Design review of a minibinder against a Cohaesibacter MarR family regulator

The target is a DNA-binding transcriptional regulator of the MarR family, from Cohaesibacter.

Target sequence: MPNERGEHEEKTIGFLLKQLNDGTKQMVDAKLQPFGLTMTQAQFLYFLRTRMGKTTTPKHFEEHFGIAHPTVVGVLKRLEQKELIAAMPDPEDGRRKIITLAPAEQQIHRQVQATRQTIEACLIDKMTPQEVADLKIMLERLLANIQD

Starting binder sequence: MAELLRDIADAKRRGKFQARDFYQRGQFLPLDEPEGREALRRLLALVEADLAADPGNESLRRWAEFFRAFVELIDRQ

Structure prediction before any mutation:
Amino acid sequence: MPNERGEHEEKTIGFLLKQLNDGTKQMVDAKLQPFGLTMTQAQFLYFLRTRMGKTTTPKHFEEHFGIAHPTVVGVLKRLEQKELIAAMPDPEDGRRKIITLAPAEQQIHRQVQATRQTIEACLIDKMTPQEVADLKIMLERLLANIQD
Amino acid sequence: MAELLRDIADAKRRGKFQARDFYQRGQFLPLDEPEGREALRRLLALVEADLAADPGNESLRRWAEFFRAFVELIDRQ
């Protein structure tokens, strides 16, 4: 598929990153399908878990994901309807709500973690530990270049 | 699980455990399992004991109410 206009034929770093992202996303989506979750909903649940029990409000989701308040509230409402989160009045500030994980999310978390481990194992198959370490360093350099 | 409760008891003896810590700790329990739910109830009992010993503590009272509601939510699921 050579193309002088720079299409997919040339395996640029950007092209490879896109294909990797698409492939791993498909793996994650397949594991989430039985739970009826969208990728955005799963991202919200993971964000909550990364907060390590810190007070988390809808504003935190807005800032982290860069999305508007009505969209955040809609996603949170759907997650609450699935009993994966609870929105409860903040004991220290009654004008806002704290968003917390519910027990049913634990099974989804374990499935997502198992999926991440499977994906990582697949990605690094037949690589030496040194090759993996070097790759991570190079990927971090790329991230730094685009976050300036 | 037994390690978490032991750590909490140690922190309380040293005076380094606050009301919001009960809630924050509870989120890491395996709440979809009977063992995790039991540990959560034991954490609630510790909160209730602290409140009983300091009934005028408004912050502790508000956090106890929050934690009670959280436990009730867990019990319904």

All structures and binding changes described here are computed predictions, not measurements.

Trial 1 makes R20P and Q77E in the starting binder. R20, in helix 2, forms a salt bridge with target E92, while the terminal Q77 rests on target P103 and hydrogen bonds to the backbone of E83 and A104. The complex is likely looser, so the start remains the working design. The variant cannot be placed reliably on the target. Proline may disturb the helix as well as remove the salt bridge, but the two substitutions cannot be judged separately.

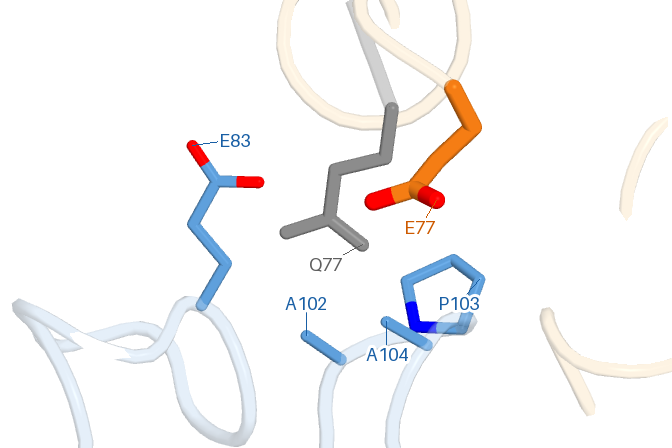
Q77E near target E83, A102, P103 and A104, with the old side chain gray, the new one orange and target residues blue. Dashes in these pictures mark polar contacts in a single prediction; the description keeps to bonds found in a majority of the models.

Trial 2 pairs R20N, again at the partner of target E92, with L29T, at a loop residue whose backbone hydrogen bonds to target Q106. Affinity probably sinks below that of the working design. No dependable pose emerges. Both trials so far remove R20's positive charge, a plausible shared cause.

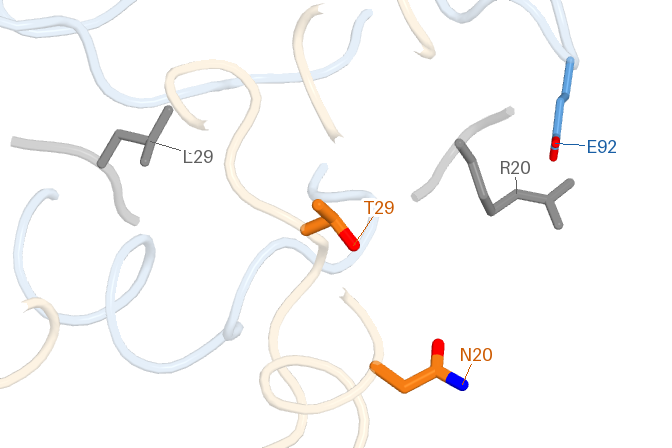
R20N and L29T overlaid on the earlier pose, with target E92.

Trial 3 introduces Y23F and F70R. Y23, in helix 2, touches and hydrogen bonds to target T100, and F70, in helix 4, lies against target M88 and T100. Binding is predicted to weaken. The docking is uncertain, but losing a hydrogen-bonding hydroxyl and putting a charge against methionine could both hurt.

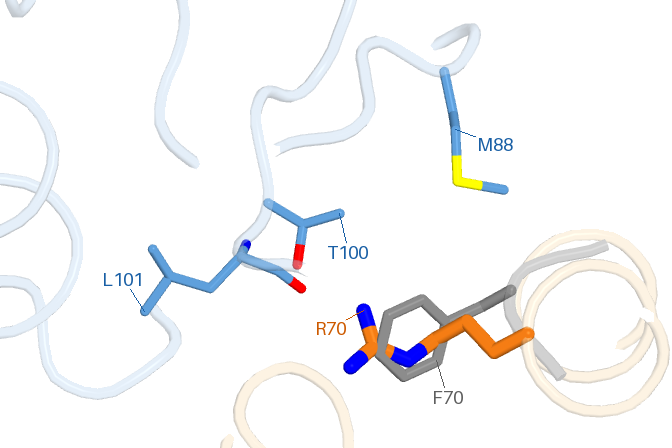
F70R overlaid on the earlier pose, near target M88, T100 and L101.

Trial 4 combines L29A, at the backbone link to target Q106, with F66Q, at a helix 4 ring that covers target M88, P91 and I98. The complex is likely looser than with the working design. No clear binding mode results, perhaps because glutamine is a poor match for three nonpolar side chains.

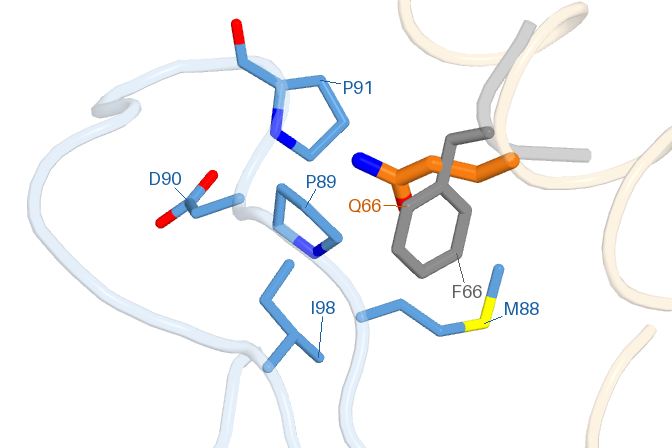
F66Q overlaid on the earlier pose, near target M88, P91 and I98.

Trial 5 makes A39L in helix 3, where the alanine has no lasting contact with the target. Affinity probably rises far above that of the working design, and A39L is carried forward. The leucine stays off the interface too. Elsewhere, binder Y23 reaches target T55 and binder Q27 hydrogen bonds to the backbone of target K54, while binder L31 loosens from target P103. The larger side chain may steady the binder's fold and so reposition helix 2.

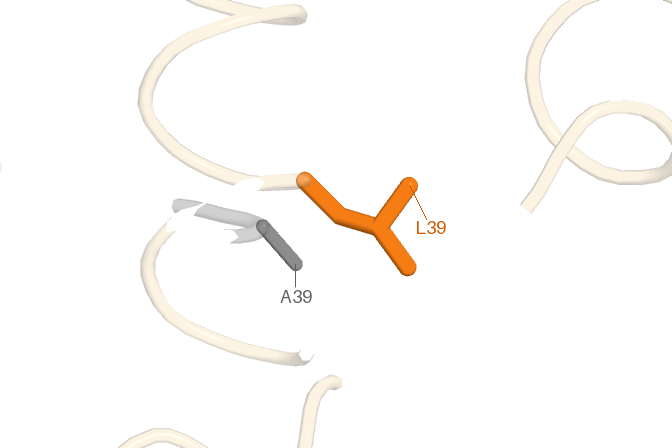
A39L, with no target residue close enough to be drawn.

Trial 6 makes F70L, at the contact with target M88 and T100, and Q77M, at the residue that touches target P103 and bonds to the E83 and A104 backbone. Binding is expected to weaken sharply. L70 keeps only M88, and M77 only P103. Binder L73 gains target P103, but Y23 loses target T55, I98 and T100. The reduced hold around T100 and the missing hydrogen bonds may both contribute.

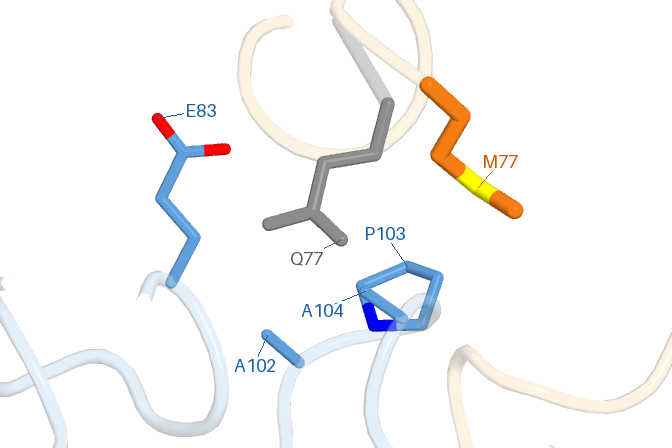
Q77M near target E83, A102, P103 and A104.

Trial 7 introduces L31T and L73F. L31, in a loop, only grazes target P103 and Q106, and L73, in helix 4, sits on target A86. The complex is likely looser. T31 still brushes P103, and F73 spreads over target I85, A86 and A102. The binder shifts, gaining contacts through R20 and F28 but pulling Y23 off target T55, I98 and T100. The bulkier ring may gain local contact at the expense of the overall fit.

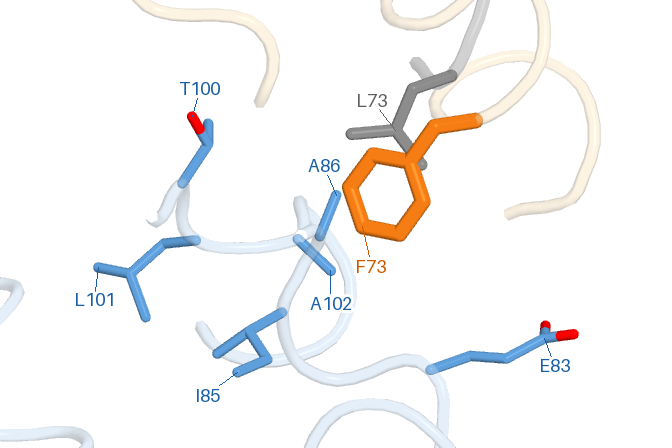
L73F near target I85, A86 and A102.

Trial 8 pairs Q24T, at a helix 2 residue lying against target G53 and K54, with F70Y, at the ring on target M88 and T100. Affinity probably falls. The binder docks differently, with T24 on target P91 and Y70 against target A102, P103 and Q106, hydrogen bonded to the L101 backbone. These new contacts apparently do not make up for the original arrangement.

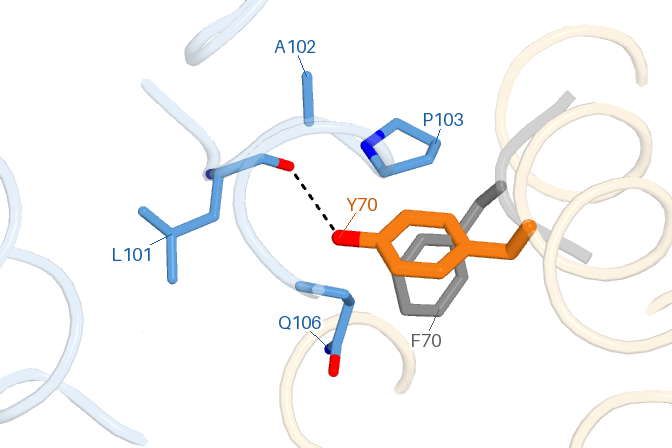
F70Y near target L101, A102, P103 and Q106, with the old binder overlaid on the new pose.

Trial 9 makes F28L and L73Q. F28, in helix 2, contacts target M52 and G53, and L73 contacts target A86. Binding is predicted to weaken greatly. The variant finds no reliable pose, possibly because one nonpolar contact shrinks while another turns polar.

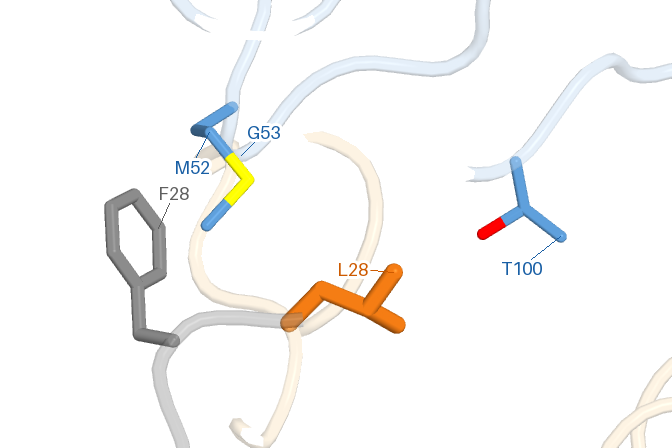
F28L overlaid on the earlier pose, near target M52, G53 and T100.

Trial 10 combines R62K, at a helix 4 residue resting on target P91, with F70E, beside target M88 and T100. The complex is likely much looser. Its geometry is uncertain. Lysine preserves the charge at 62, so a carboxylate in place of the nonpolar ring is the stronger suspect, though it is not tested alone.

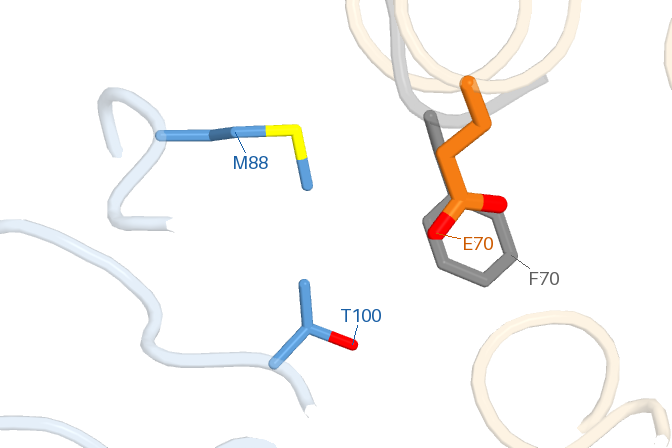
F70E overlaid on the earlier pose, near target M88 and T100.

Trial 11 introduces A19Y and I74H. A19, in helix 2, makes no consistent target contact, and I74, in helix 4, touches target P103. Affinity probably rises, and both substitutions join the working design. Y19 stays clear of the target, while H74 keeps P103, a suitable partner for a flat ring. Binder Q24 gains hydrogen bonds to target T55 and the G53 backbone, and R20 adds packing with target E92, although Y23 and F28 lose some packing. A better seating of helix 2 may be responsible, but neither substitution can be credited alone.

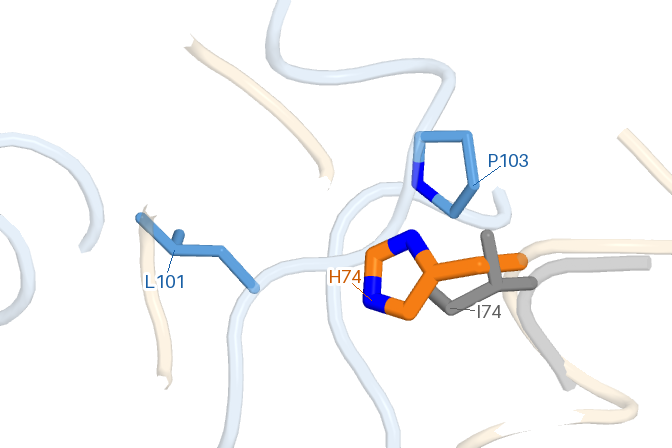
I74H near target L101 and P103.

Trial 12 makes F66L and A69I in helix 4. F66 spans target M88, P91 and I98, and A69 just brushes M88. Binding is expected to weaken markedly. The variant cannot be docked with confidence. Leucine may cover too little of the patch, or the branched isoleucine may crowd it.

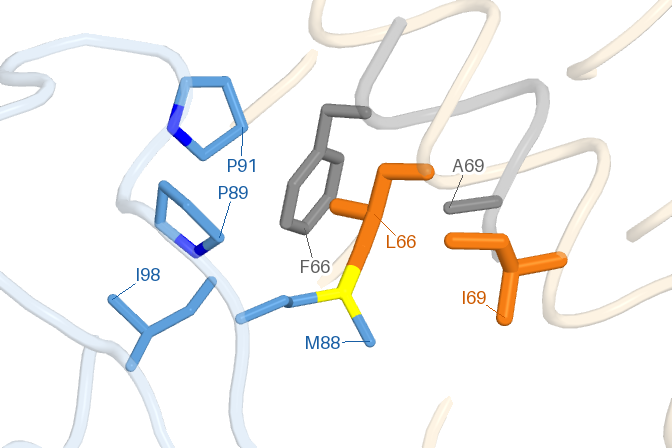
F66L and A69I near target M88, P89, P91 and I98.

Trial 13 pairs L31Q with R62V. In the working design, L31 touches target L101 and P103 and makes a backbone hydrogen bond to Q106, while R62 lies on target P91 and bonds to its backbone. The complex is likely far looser. No trustworthy pose is found. Valine cannot supply arginine's side-chain hydrogen bond, and glutamine probably suits the nonpolar contacts at 31 less well.

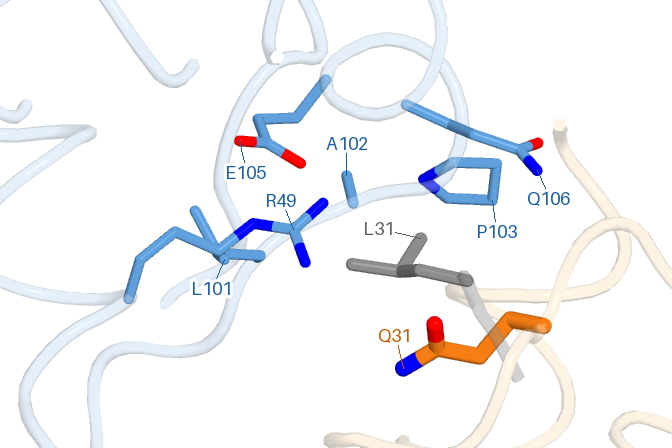
L31Q overlaid on the earlier pose, near target L101, P103 and Q106.

Trial 14 makes F70Y alone, adding a hydroxyl to the ring on target M88 and T100. Affinity probably sinks far below that of the working design. Y70 keeps both contacts and adds a hydrogen bond to T100. However, binder Q24 loses its backbone bond to target G53 and its contact with K54, and binder Q27 loses its bond to the target R51 backbone. Accommodating the hydroxyl may draw helix 2 away from that target loop.

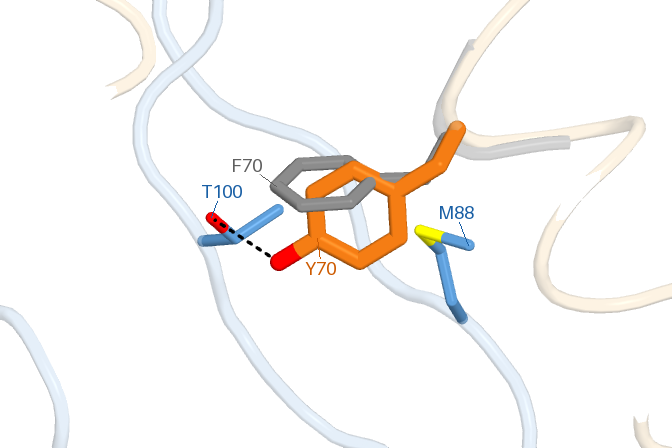
F70Y near target M88 and T100.

Trial 15 makes Q77M alone, at a residue whose only steady contact is now target P103. Binding is predicted to weaken considerably. M77 still touches P103, so the local contacts do not explain the result. Farther away, binder Q24 and Q27 lose hydrogen bonds to the target backbone at G53, R51 and K54.

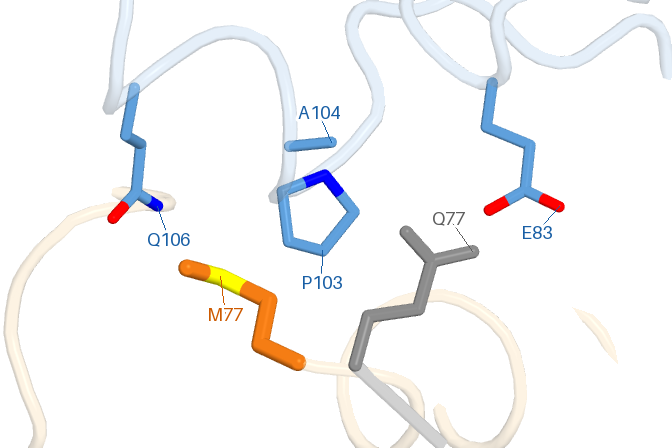
Q77M near target E83, P103, A104 and Q106.

Trial 16 introduces Y23L and D32N. Y23 touches target I98 and hydrogen bonds to T100, and D32, in a loop, forms a salt bridge with target R49. The complex is likely much looser. L23 has no stable contact. N32 trades the salt bridge for contact with target L101 and hydrogen bonds to E105 and Q106, and the same three backbone bonds vanish as in trial 15. Losing both the tyrosine's reach and the charge pair may unseat this side of the binder.

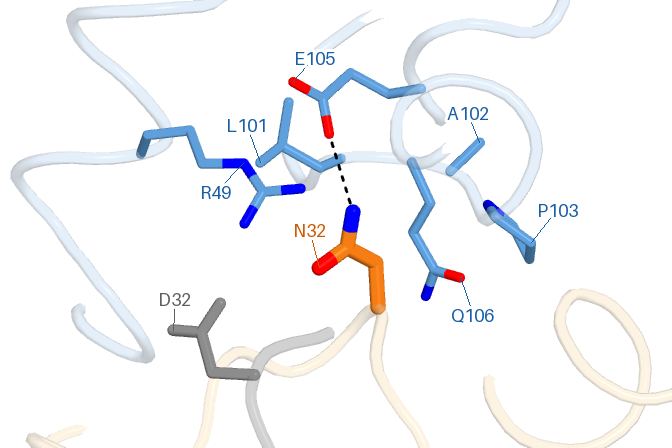
D32N near target R49, L101, E105 and Q106, with the old binder overlaid on the new pose.

Trial 17 makes L73I, where the leucine now touches target A86, A102 and P103. Affinity probably drops steeply. I73 keeps A102 and P103 but misses A86. Binder F28 gains target G53, yet those three backbone bonds disappear again. Since the two side chains are isomers, shape appears to matter here beyond hydrophobicity.

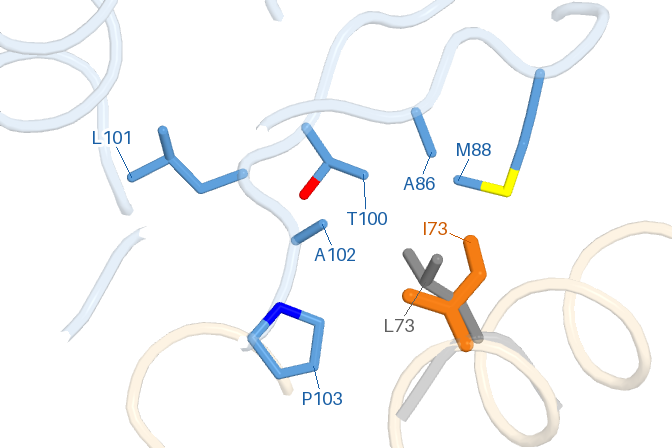
L73I near target A86, A102 and P103.

Trial 18 combines Q24N and F28M. Q24 lies against target G53 and K54 and hydrogen bonds to T55 and the G53 backbone, while F28 contacts target R49, R51, M52 and L101. Binding is expected to improve, and both substitutions are kept. N24 stays on G53 and K54 and bonds to both the side chain and backbone of T55, while M28 settles on M52 and G53. Binder R20 gains contact with target T55. The shorter amide and flexible methionine may fit this loop more closely. The backbone bonds to G53 and R51 are absent here too, so their loss alone seems insufficient to explain the earlier declines.

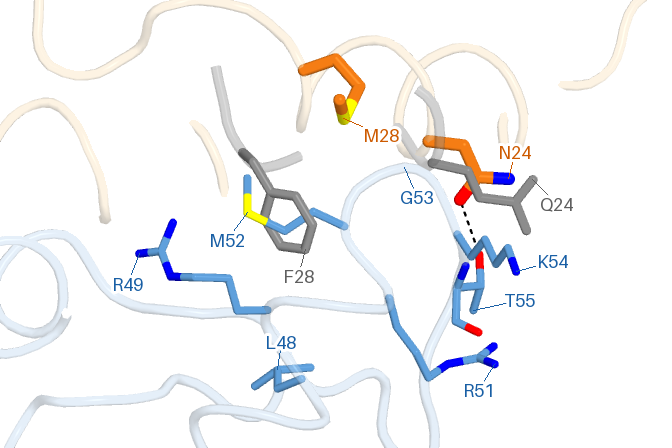
Q24N and F28M near target R51, M52, G53, K54 and T55.

The best design overall carries A19Y, Q24N, F28M, A39L and I74H. It has a confidently modelled interface and is predicted to bind far better than the start.

Final binder sequence: MAELLRDIADAKRRGKFQYRDFYNRGQMLPLDEPEGRELLRRLLALVEADLAADPGNESLRRWAEFFRAFVELHDRQ

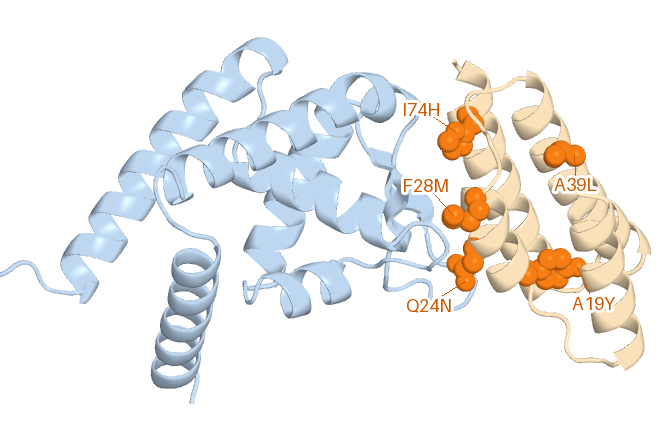
The final complex, with the target pale blue, the binder pale orange and the side chains that differ from the start as orange spheres.

Against this target, the predictions favor a nonpolar helix 4 face, with binder F66 over target M88, P91 and I98, F70 on M88, and L73 across A86, A102 and P103. Binder R62 and W63 flank target P91, and H74 and Q77 meet target P103. On helix 2, they favor a positive charge at 20 for target D90 and E92, tyrosine at 23 for I98 and T100, and N24, Q27 and M28 to hold the target loop from M52 to T55 through hydrogen bonds and packing. Leucine at 39 helps without touching the target.

The clearest substitutions to avoid are F70Y, L73I and Q77M, each predicted to be very costly on its own. Charge at 70, polar or smaller residues at 66, and replacements of R20, Y23, L31 or R62 also look unfavorable, though that evidence comes only from paired changes. An added local contact appears to be worth little if it disturbs how the two helices sit on the target.